# Reading Mutations in a Minibinder Against Grainyhead-like Protein 1 Homolog

The target is Grainyhead-like protein 1 homolog.

Target sequence: MKRMACVAEEDICVPQPKKPKVDLQRRVLLYVRKECDEVFDALMLRSPTLNALTEAISEKYALPIDKKARVYQKSKKGVLVNMDDNMIQHYSNEDTFILAVESSAESFRVTLSEI

Starting binder, a 78-residue minibinder: SRRRNVEYMLSFWEREVRFFRSLYEEEGGWSPEAVRILRELERLVEEAKREESDERKREIVFEMMRLVDELERRLANQ

Backbone model:
Amino acid sequence: MKRMACVAEEDICVPQPKKPKVDLQRRVLLYVRKECDEVFDALMLRSPTLNALTEAISEKYALPIDKKARVYQKSKKGVLVNMDDNMIQHYSNEDTFILAVESSAESFRVTLSEI
Amino acid sequence: SRRRNVEYMLSFWEREVRFFRSLYEEEGGWSPEAVRILRELERLVEEAKREESDERKREIVFEMMRLVDELERRLANQ
Repeated sequence: MKRMACVAEEDICVPQPKKPKVDLQRRVLLYVRKECDEVFDALMLRSPTLNALTEAISEKYALPIDKKARVYQKSKKGVLVNMDDNMIQHYSNEDTFILAVESSAESFRVTLSEI
Repeated sequence: SRRRNVEYMLSFWEREVRFFRSLYEEEGGWSPEAVRILRELERLVEEAKREESDERKREIVFEMMRLVDELERRLANQ
């Protein structure tokens, strides 16, 4: 565990409110497919974090990992929500999404749509 | 297909197990229980290679996932 406990944003160093208490040892298996695909592919996250999600997507689809990624989840009702580590912590193995990746020169946009 | 996903998962977990073997060789000092888990993971990788049934391969994958989670918990606590 790192000793970066007191690198808080402001002048006040409080016990790590920004340090997520994520079980970094828990891998997550998802199934994803693109809208145009018929069959889902396995996508393995090394941890339940946004960084691990983007790394897995980049590796599977050969995207530049140095680009900025903006990641969203789309609910069954069509509501687009910013993705964060807290949302991913609640994923279960074999959770299933439709994956959309939109790439530009400076960034890529990832949307995981609930089915 | 299920076969393609099983093969992807097995490849992923084989790389994970190799990482833990290397970590153990570089650092040492693991509890006897952690070493037993590593050895079991290595055995499961070889068993999966010999397995012909995709369903049985998938069962091995989920067992490896469980054991890796346990291994990491033990390493974090020692």

No binding measurement enters this document: structures and effects alike are computed predictions.

## R4E

Here the baseline is the starting design. Per the model, R4E probably boosts affinity for the target. Position 4 lies near the start of the binder's helix 1, where Arg4 forms a salt bridge with Asp41 on a target strand. Glu4 gives that up and holds no steady contact with the target. Elsewhere, binder Leu75 now packs against target Leu24. Losing a salt bridge would normally argue against a gain, so the contacts do not really explain this result. R4E joins the baseline.

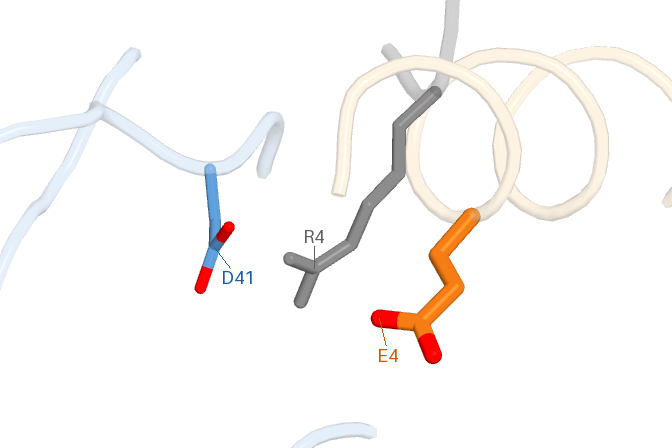
Close-up of R4E beside target Asp41, with the old side chain gray, the new one orange and the target's residues blue. In every panel, a dashed line is a polar contact in that particular model; the text counts only contacts that most of the models share.

## N5E with E16M

Carrying N5E and E16M, the binder is predicted to attach to the target far less firmly. Both positions are on helix 1. In the baseline, the side chain of Asn5 hydrogen-bonds to the backbone of target Phe40 and Ala42 and rests against Asp41 and Ala42, while Glu16 forms salt bridges with target Arg27 and Arg46. The model gives no pose for the variant that can be trusted, so its new contacts cannot be read. One likely factor is charge: Met16 cannot pair with the two arginines. The variant does not show how much each mutation contributes, and the baseline stays as it was.

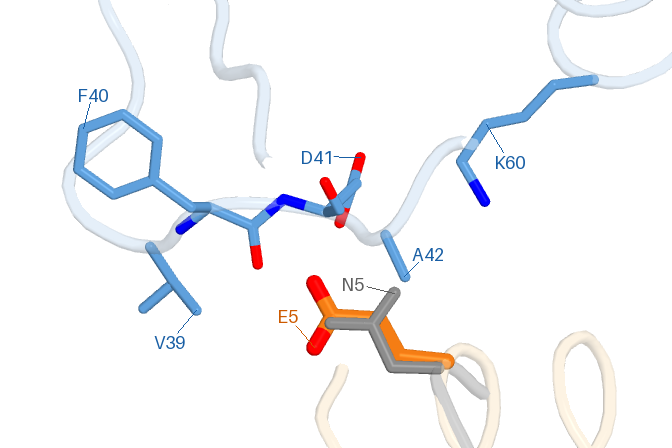
N5E laid onto the earlier design's pose, near target Phe40, Asp41 and Ala42.

## F12L with F20L

It would seem from the prediction that F12L and F20L together leave affinity for the target far lower. Both phenylalanines are on helix 1. Phe12 packs against target Arg27, Met44 and Arg46, and Phe20 lies against Arg27 as well. The variant has no reliable pose to compare. Leucine is greasy but not aromatic, so the loss of flat ring surface beside Met44 and the arginines may matter. Which of the two positions is responsible remains open here, and neither mutation is kept.

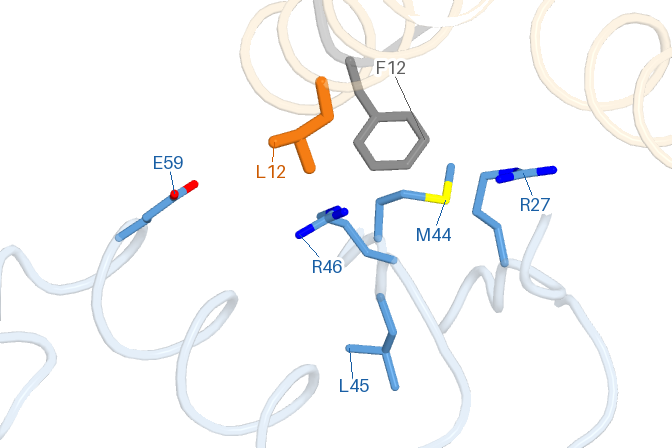
Close-up of F12L near target Arg27, Met44 and Arg46.

## E72A

E72A is predicted to strengthen binding to the target by a large margin. Glu72, on the binder's helix 3, packs against target Leu24 and forms a salt bridge with Arg27. Ala72 loses the salt bridge but keeps the contact with Leu24. On helix 1, Tyr8 gains a contact with target Lys60 and Met9 gains one with Met44. A small, nonpolar side chain probably suits a place beside a leucine better than a charged one does, even at the price of a salt bridge. E72A is carried forward in the baseline.

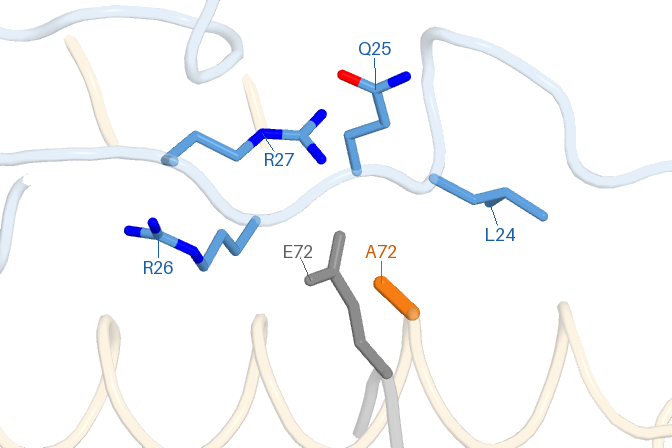
Close-up of E72A near target Leu24 and Arg27.

## F12L

Per the model, F12L probably lowers affinity for the target a great deal. This is the earlier leucine mutation on helix 1, now without a change at position 20. Phe12 again starts out packed against target Arg27, Met44 and Arg46, and again the variant yields no dependable pose. The mutation is therefore damaging by itself in the predictions, which is consistent with a need for the aromatic ring and not just for any nonpolar side chain. The earlier pair needs no harm from F20L to account for its result, though F20L is still untested alone. The baseline keeps Phe12.

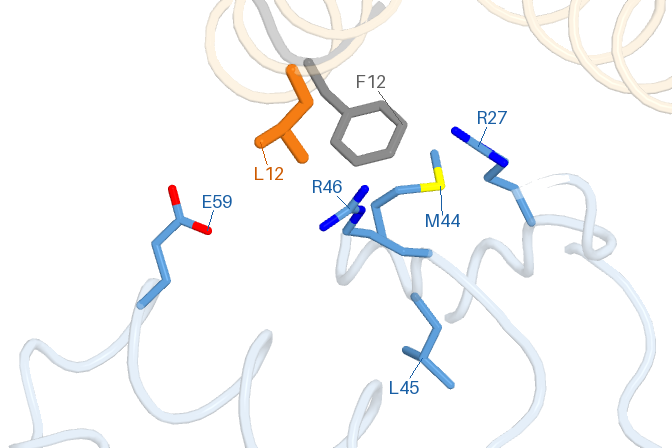
Close-up of F12L as a single mutation, near target Arg27, Met44 and Arg46.

## F20Y

Carrying F20Y, the binder is predicted to attach to the target far less firmly. Phe20, toward the far end of helix 1, packs against target Arg27. Tyr20 forms a hydrogen bond with that same arginine instead. Meanwhile, Tyr8 loses its contact with target Lys60, and Met9 loses its contact with Met44. An added hydrogen bond is no guarantee of better binding, and the small shifts in contact seem too modest to explain so large a drop. The baseline keeps Phe20.

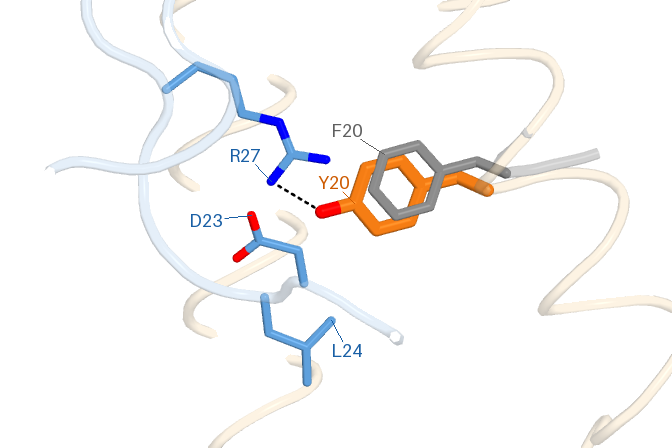
Close-up of F20Y near target Asp23, Leu24 and Arg27.

## E27D with D69Q

It would seem that E27D and D69Q together leave predicted affinity for the target lower. Glu27, on helix 1, only just reaches target Lys21, and Asp69, on helix 3, has a similarly faint contact with Arg26. Asp27 has no steady contact, while Gln69 comes loosely near Arg26, Arg27 and Asn93. Phe20 also loses its packing against Arg27. Aspartate is shorter than glutamate, which may be why Lys21 falls out of reach. The two mutations cannot be judged separately, and neither enters the baseline.

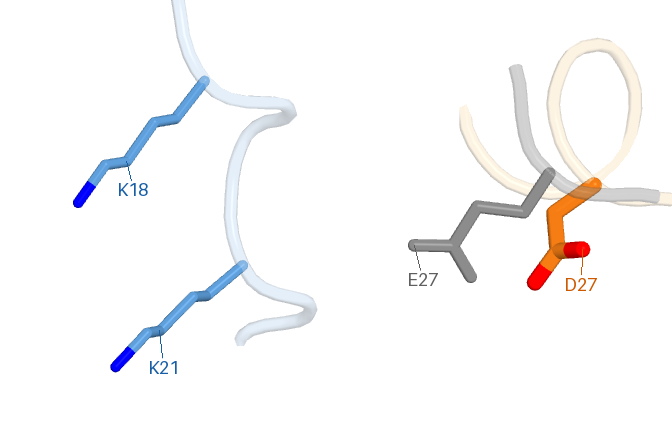
Close-up of E27D near target Lys18 and Lys21.

## A72R

A72R weakens predicted binding to the target. The mutation falls on helix 3, at the position where alanine replaced glutamate. Ala72 simply packs against target Leu24. Arg72 keeps that contact and adds a side-chain hydrogen bond to the backbone of Asp23, but it also brings a positive charge close to target Arg27. Met9 and Phe20 lose their contacts with Met44 and Arg27. Repulsion between the two arginines may outweigh the new hydrogen bond. The baseline keeps Ala72.

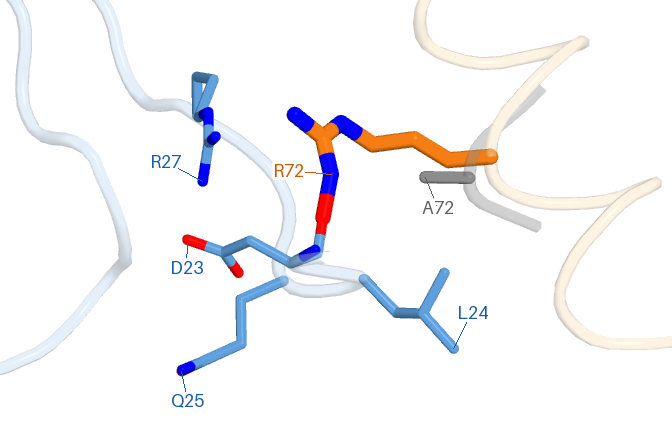
Close-up of A72R near target Asp23, Leu24 and Arg27.

## F12E

Per the model, F12E probably lowers affinity for the target sharply. Phe12 on helix 1 packs against target Arg27, Met44 and Arg46. Glutamate might look promising beside two arginines, yet the variant has no pose that can be relied on, so no new salt bridge can be claimed. A charged side chain is a poor partner for Met44 and lacks the aromatic ring, a loss it shares with leucine at this position. The baseline is unchanged.

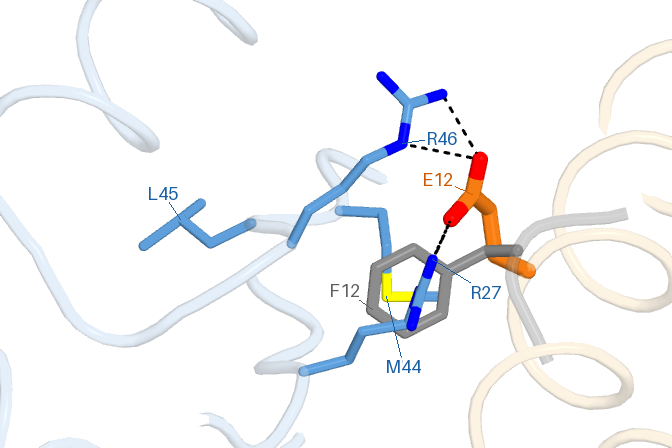
Close-up of F12E near target Arg27, Met44 and Arg46.

## W13Y with F20Y

Carrying W13Y and F20Y, the binder is expected to attach to the target with about equal firmness. Trp13, on helix 1, packs against target Arg27 and Met44; Tyr13 keeps only Met44. Tyr20 still packs against Arg27 and adds side-chain hydrogen bonds to Arg27 and to the backbone of Asp23. On helix 3, Val68 and Asp69 also gain contacts with the target's arginine loop. F20Y looks very harmful alone but not in this pair, so its effect appears to depend on its surroundings. The contacts do not say why. Without a clear gain, the baseline stays.

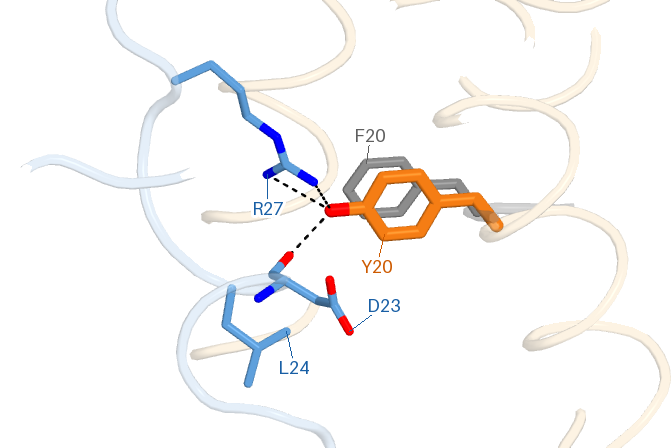
Close-up of F20Y, from the variant that also carries W13Y, near target Asp23, Leu24 and Arg27.

## Y8L with E16W

It would seem that Y8L and E16W together leave predicted affinity for the target far lower. Both are on helix 1. Tyr8 packs against target Ala42, Leu43, Met44 and Lys60, and its side chain hydrogen-bonds to the backbone of Met44. Glu16 forms salt bridges with Arg27 and Arg46. No trustworthy pose emerges for the variant. Leucine cannot make Tyr8's side-chain hydrogen bond and tryptophan cannot replace Glu16's negative charge, so either loss could contribute. The pair leaves their shares unknown, and the baseline keeps both original residues.

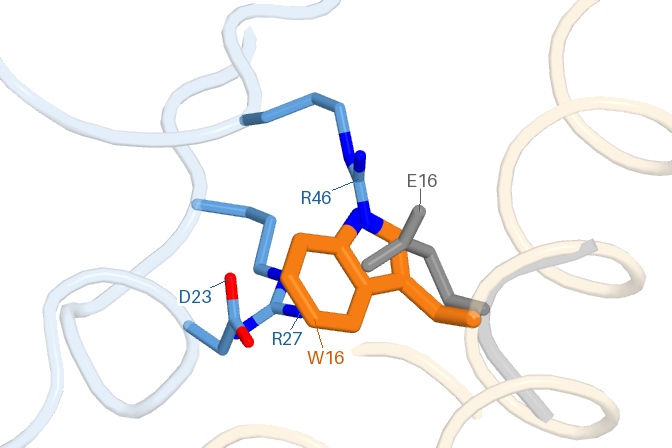
E16W laid onto the earlier design's pose, near target Asp23, Arg27 and Arg46.

## A34S

A34S leaves predicted binding to the target about unchanged. Ala34 sits on the binder's helix 2, away from the interface, and has no steady contact with the target. Neither does Ser34. The mutation exchanges a small nonpolar side chain for a small polar one where the target is out of reach, so a neutral outcome is unsurprising. It is not carried forward.

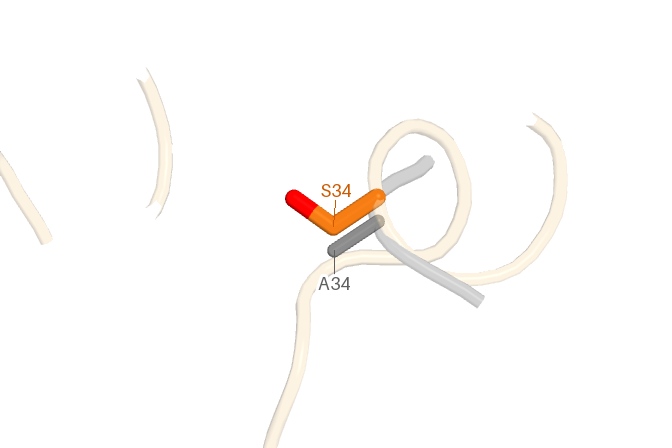
Close-up of A34S, with no target residue close enough to be drawn.

## Y8N with F12Y

Per the model, Y8N and F12Y together probably lower affinity for the target greatly. On helix 1, Tyr8 packs against target Ala42, Leu43, Met44 and Lys60 and hydrogen-bonds to the backbone of Met44, while Phe12 covers Arg27, Met44 and Arg46. The variant's pose is too uncertain to interpret. Asn8 is smaller and has no aromatic ring, which probably costs contact with this largely nonpolar strand. Tyr12 does keep a ring, but its own effect is hidden by the pairing. The baseline stays in place.

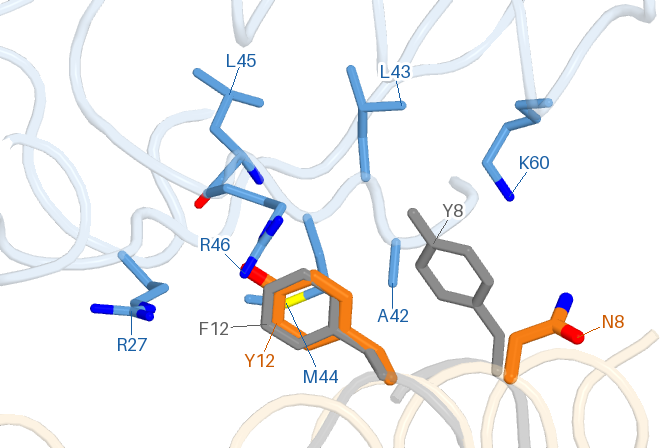
Y8N and F12Y laid onto the earlier design's pose, near target Ala42, Met44, Arg46 and Lys60.

## F62Y with D69E

Carrying F62Y and D69E, the binder is predicted to attach to the target less firmly. Both positions are on helix 3. Phe62 packs against target Leu29 and Glu94; Tyr62 keeps both contacts and adds hydrogen bonds to Tyr31 and Glu94. Glu69 is only marginally near Asn93, where Asp69 was marginally near Arg26. Tyr8 loses its contact with Lys60, and Arg58 loses a hydrogen bond to Tyr31. The contacts do not settle why the result is worse, nor which mutation matters more. Neither is retained.

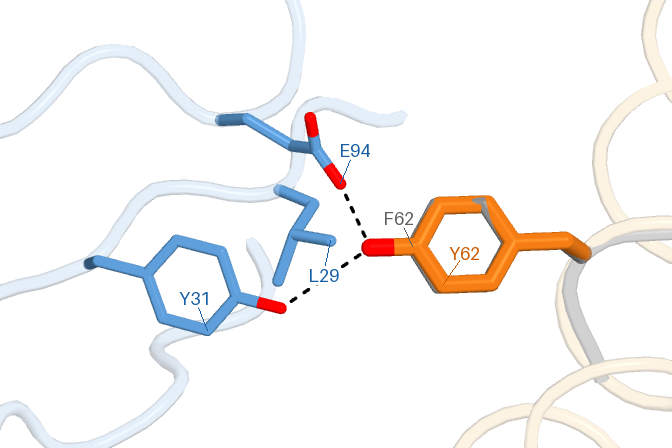
Close-up of F62Y near target Leu29, Tyr31 and Glu94.

## R58M

It would seem that R58M leaves predicted affinity for the target about where it was. Arg58, at the helix 3 side of the interface, hydrogen-bonds to target Tyr31. Met58 has no steady contact with the target. On helix 1, Asn5 loses its packing against Ala42, and Tyr8 its contact with Lys60. Methionine cannot replace the polar interaction, so the arginine's hydrogen bond probably contributes little overall. The baseline keeps Arg58.

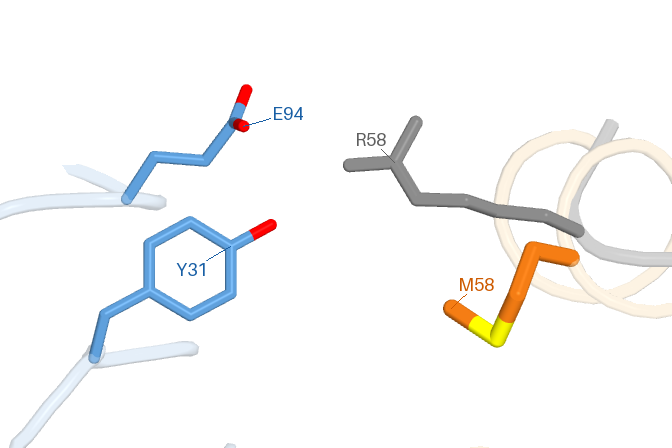
Close-up of R58M near target Tyr31 and Glu94.

## M65L with D69N

M65L and D69N together are predicted to strengthen binding to the target. Both lie on helix 3. Met65 packs against target Leu29 and Asn93, whereas Leu65 keeps only Asn93. Asp69 barely reaches Arg26, but Asn69 packs against Arg26 and Arg27, and its side chain hydrogen-bonds to the backbone of Arg27. Tyr8 loses Lys60 and Arg58 loses its bond to Tyr31, evidently without spoiling the result. The polar amide of Asn69 may be what helps, but the mutations are never separated. Both enter the baseline.

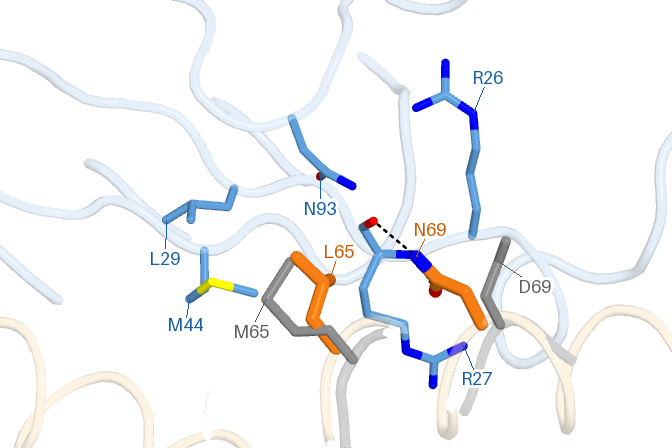
Close-up of M65L and D69N near target Arg26, Arg27, Leu29 and Asn93.

## E16H

Per the model, E16H probably lowers affinity for the target severely. Glu16 on helix 1 forms salt bridges with target Arg27 and Arg46 and also packs against Arg46. The variant has no convincing pose. Histidine brings no negative charge to face the two arginines, and that is the likeliest reason for the loss. Unlike the earlier changes at this position, this one stands alone, so the harm can be assigned to it. The baseline keeps Glu16.

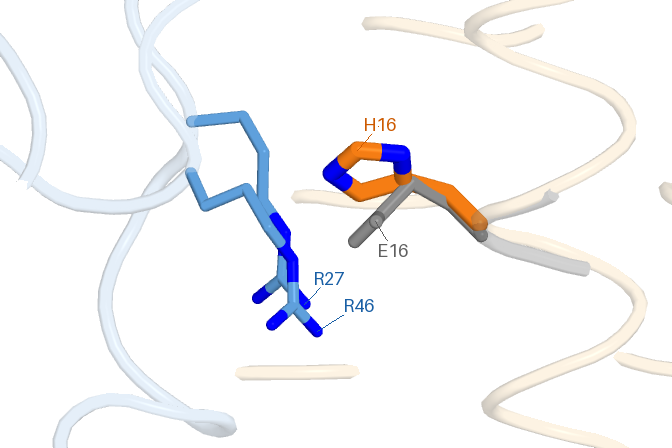
E16H laid onto the earlier design's pose, near target Arg27 and Arg46.

## N5Q

Carrying N5Q, the binder is predicted to attach to the target with about equal firmness. Asn5, early in helix 1, hydrogen-bonds through its side chain to the backbone of target Phe40 and Ala42 and packs against Asp41 and Ala42. Gln5 retains only the packing against Ala42. Glutamine has the same amide group on a longer side chain, which may not fit the same hydrogen bonds. Their loss appears to cost little in the prediction. The baseline keeps Asn5.

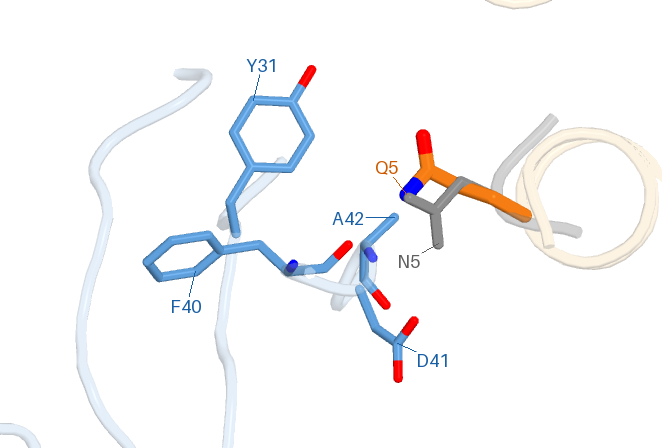
Close-up of N5Q near target Phe40, Asp41 and Ala42.

## The overall best design

The overall best design carries R4E, E72A, M65L and D69N, and is predicted to bind far more strongly than the starting binder.

Best design sequence: SRRENVEYMLSFWEREVRFFRSLYEEEGGWSPEAVRILRELERLVEEAKREESDERKREIVFEMLRLVNELARRLANQ

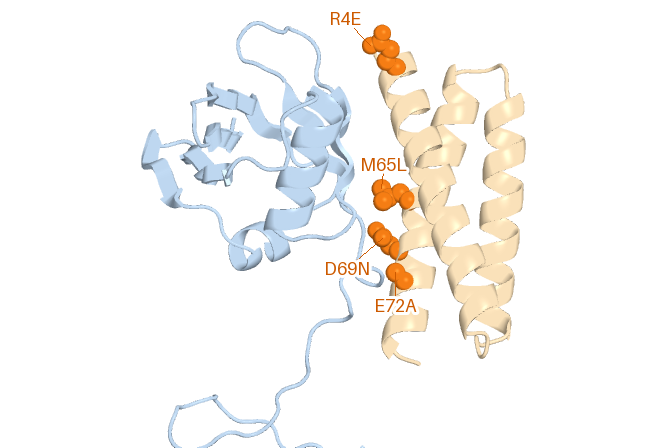
The whole complex, target pale blue and binder pale orange, with the side chains that differ from the start as orange spheres.

## What this target wants from a binder

The predictions favor a binder whose helix 1 carries the core of the interface. Position 12 calls for phenylalanine against target Arg27, Met44 and Arg46: leucine and glutamate each fail there alone, while tyrosine is tested only alongside Y8N. Position 16 calls for a negative charge facing Arg27 and Arg46. Histidine fails alone, and the pairs containing methionine or tryptophan fail too.

Tyr8 looks valuable for its packing and its hydrogen bond to the backbone of Met44, but it is changed only in pairs, so its importance is inferred. Position 5 accepts glutamine in place of asparagine; glutamate appears only in a failed pair. Phe20 is best left alone, although tyrosine there seems tolerable when Trp13 also becomes tyrosine.

On helix 3, the predictions favor a small, nonpolar alanine at position 72, beside Leu24, over either glutamate or arginine. Leucine at 65 with asparagine at 69 is a favorable pair, with the credit unassigned. Phe62 is worth keeping, since its only tested replacement belongs to a weaker pair. Arg58 appears replaceable, and glutamate at position 4 helps for reasons the contacts leave unclear.

What to avoid, on these predictions, is removing the ring at position 12, losing the negative charge at 16, or adding positive charge near Arg27. Nor should new hydrogen bonds be trusted on their own: F20Y, A72R and the pair with F62Y all gain them, and all are predicted to bind less well.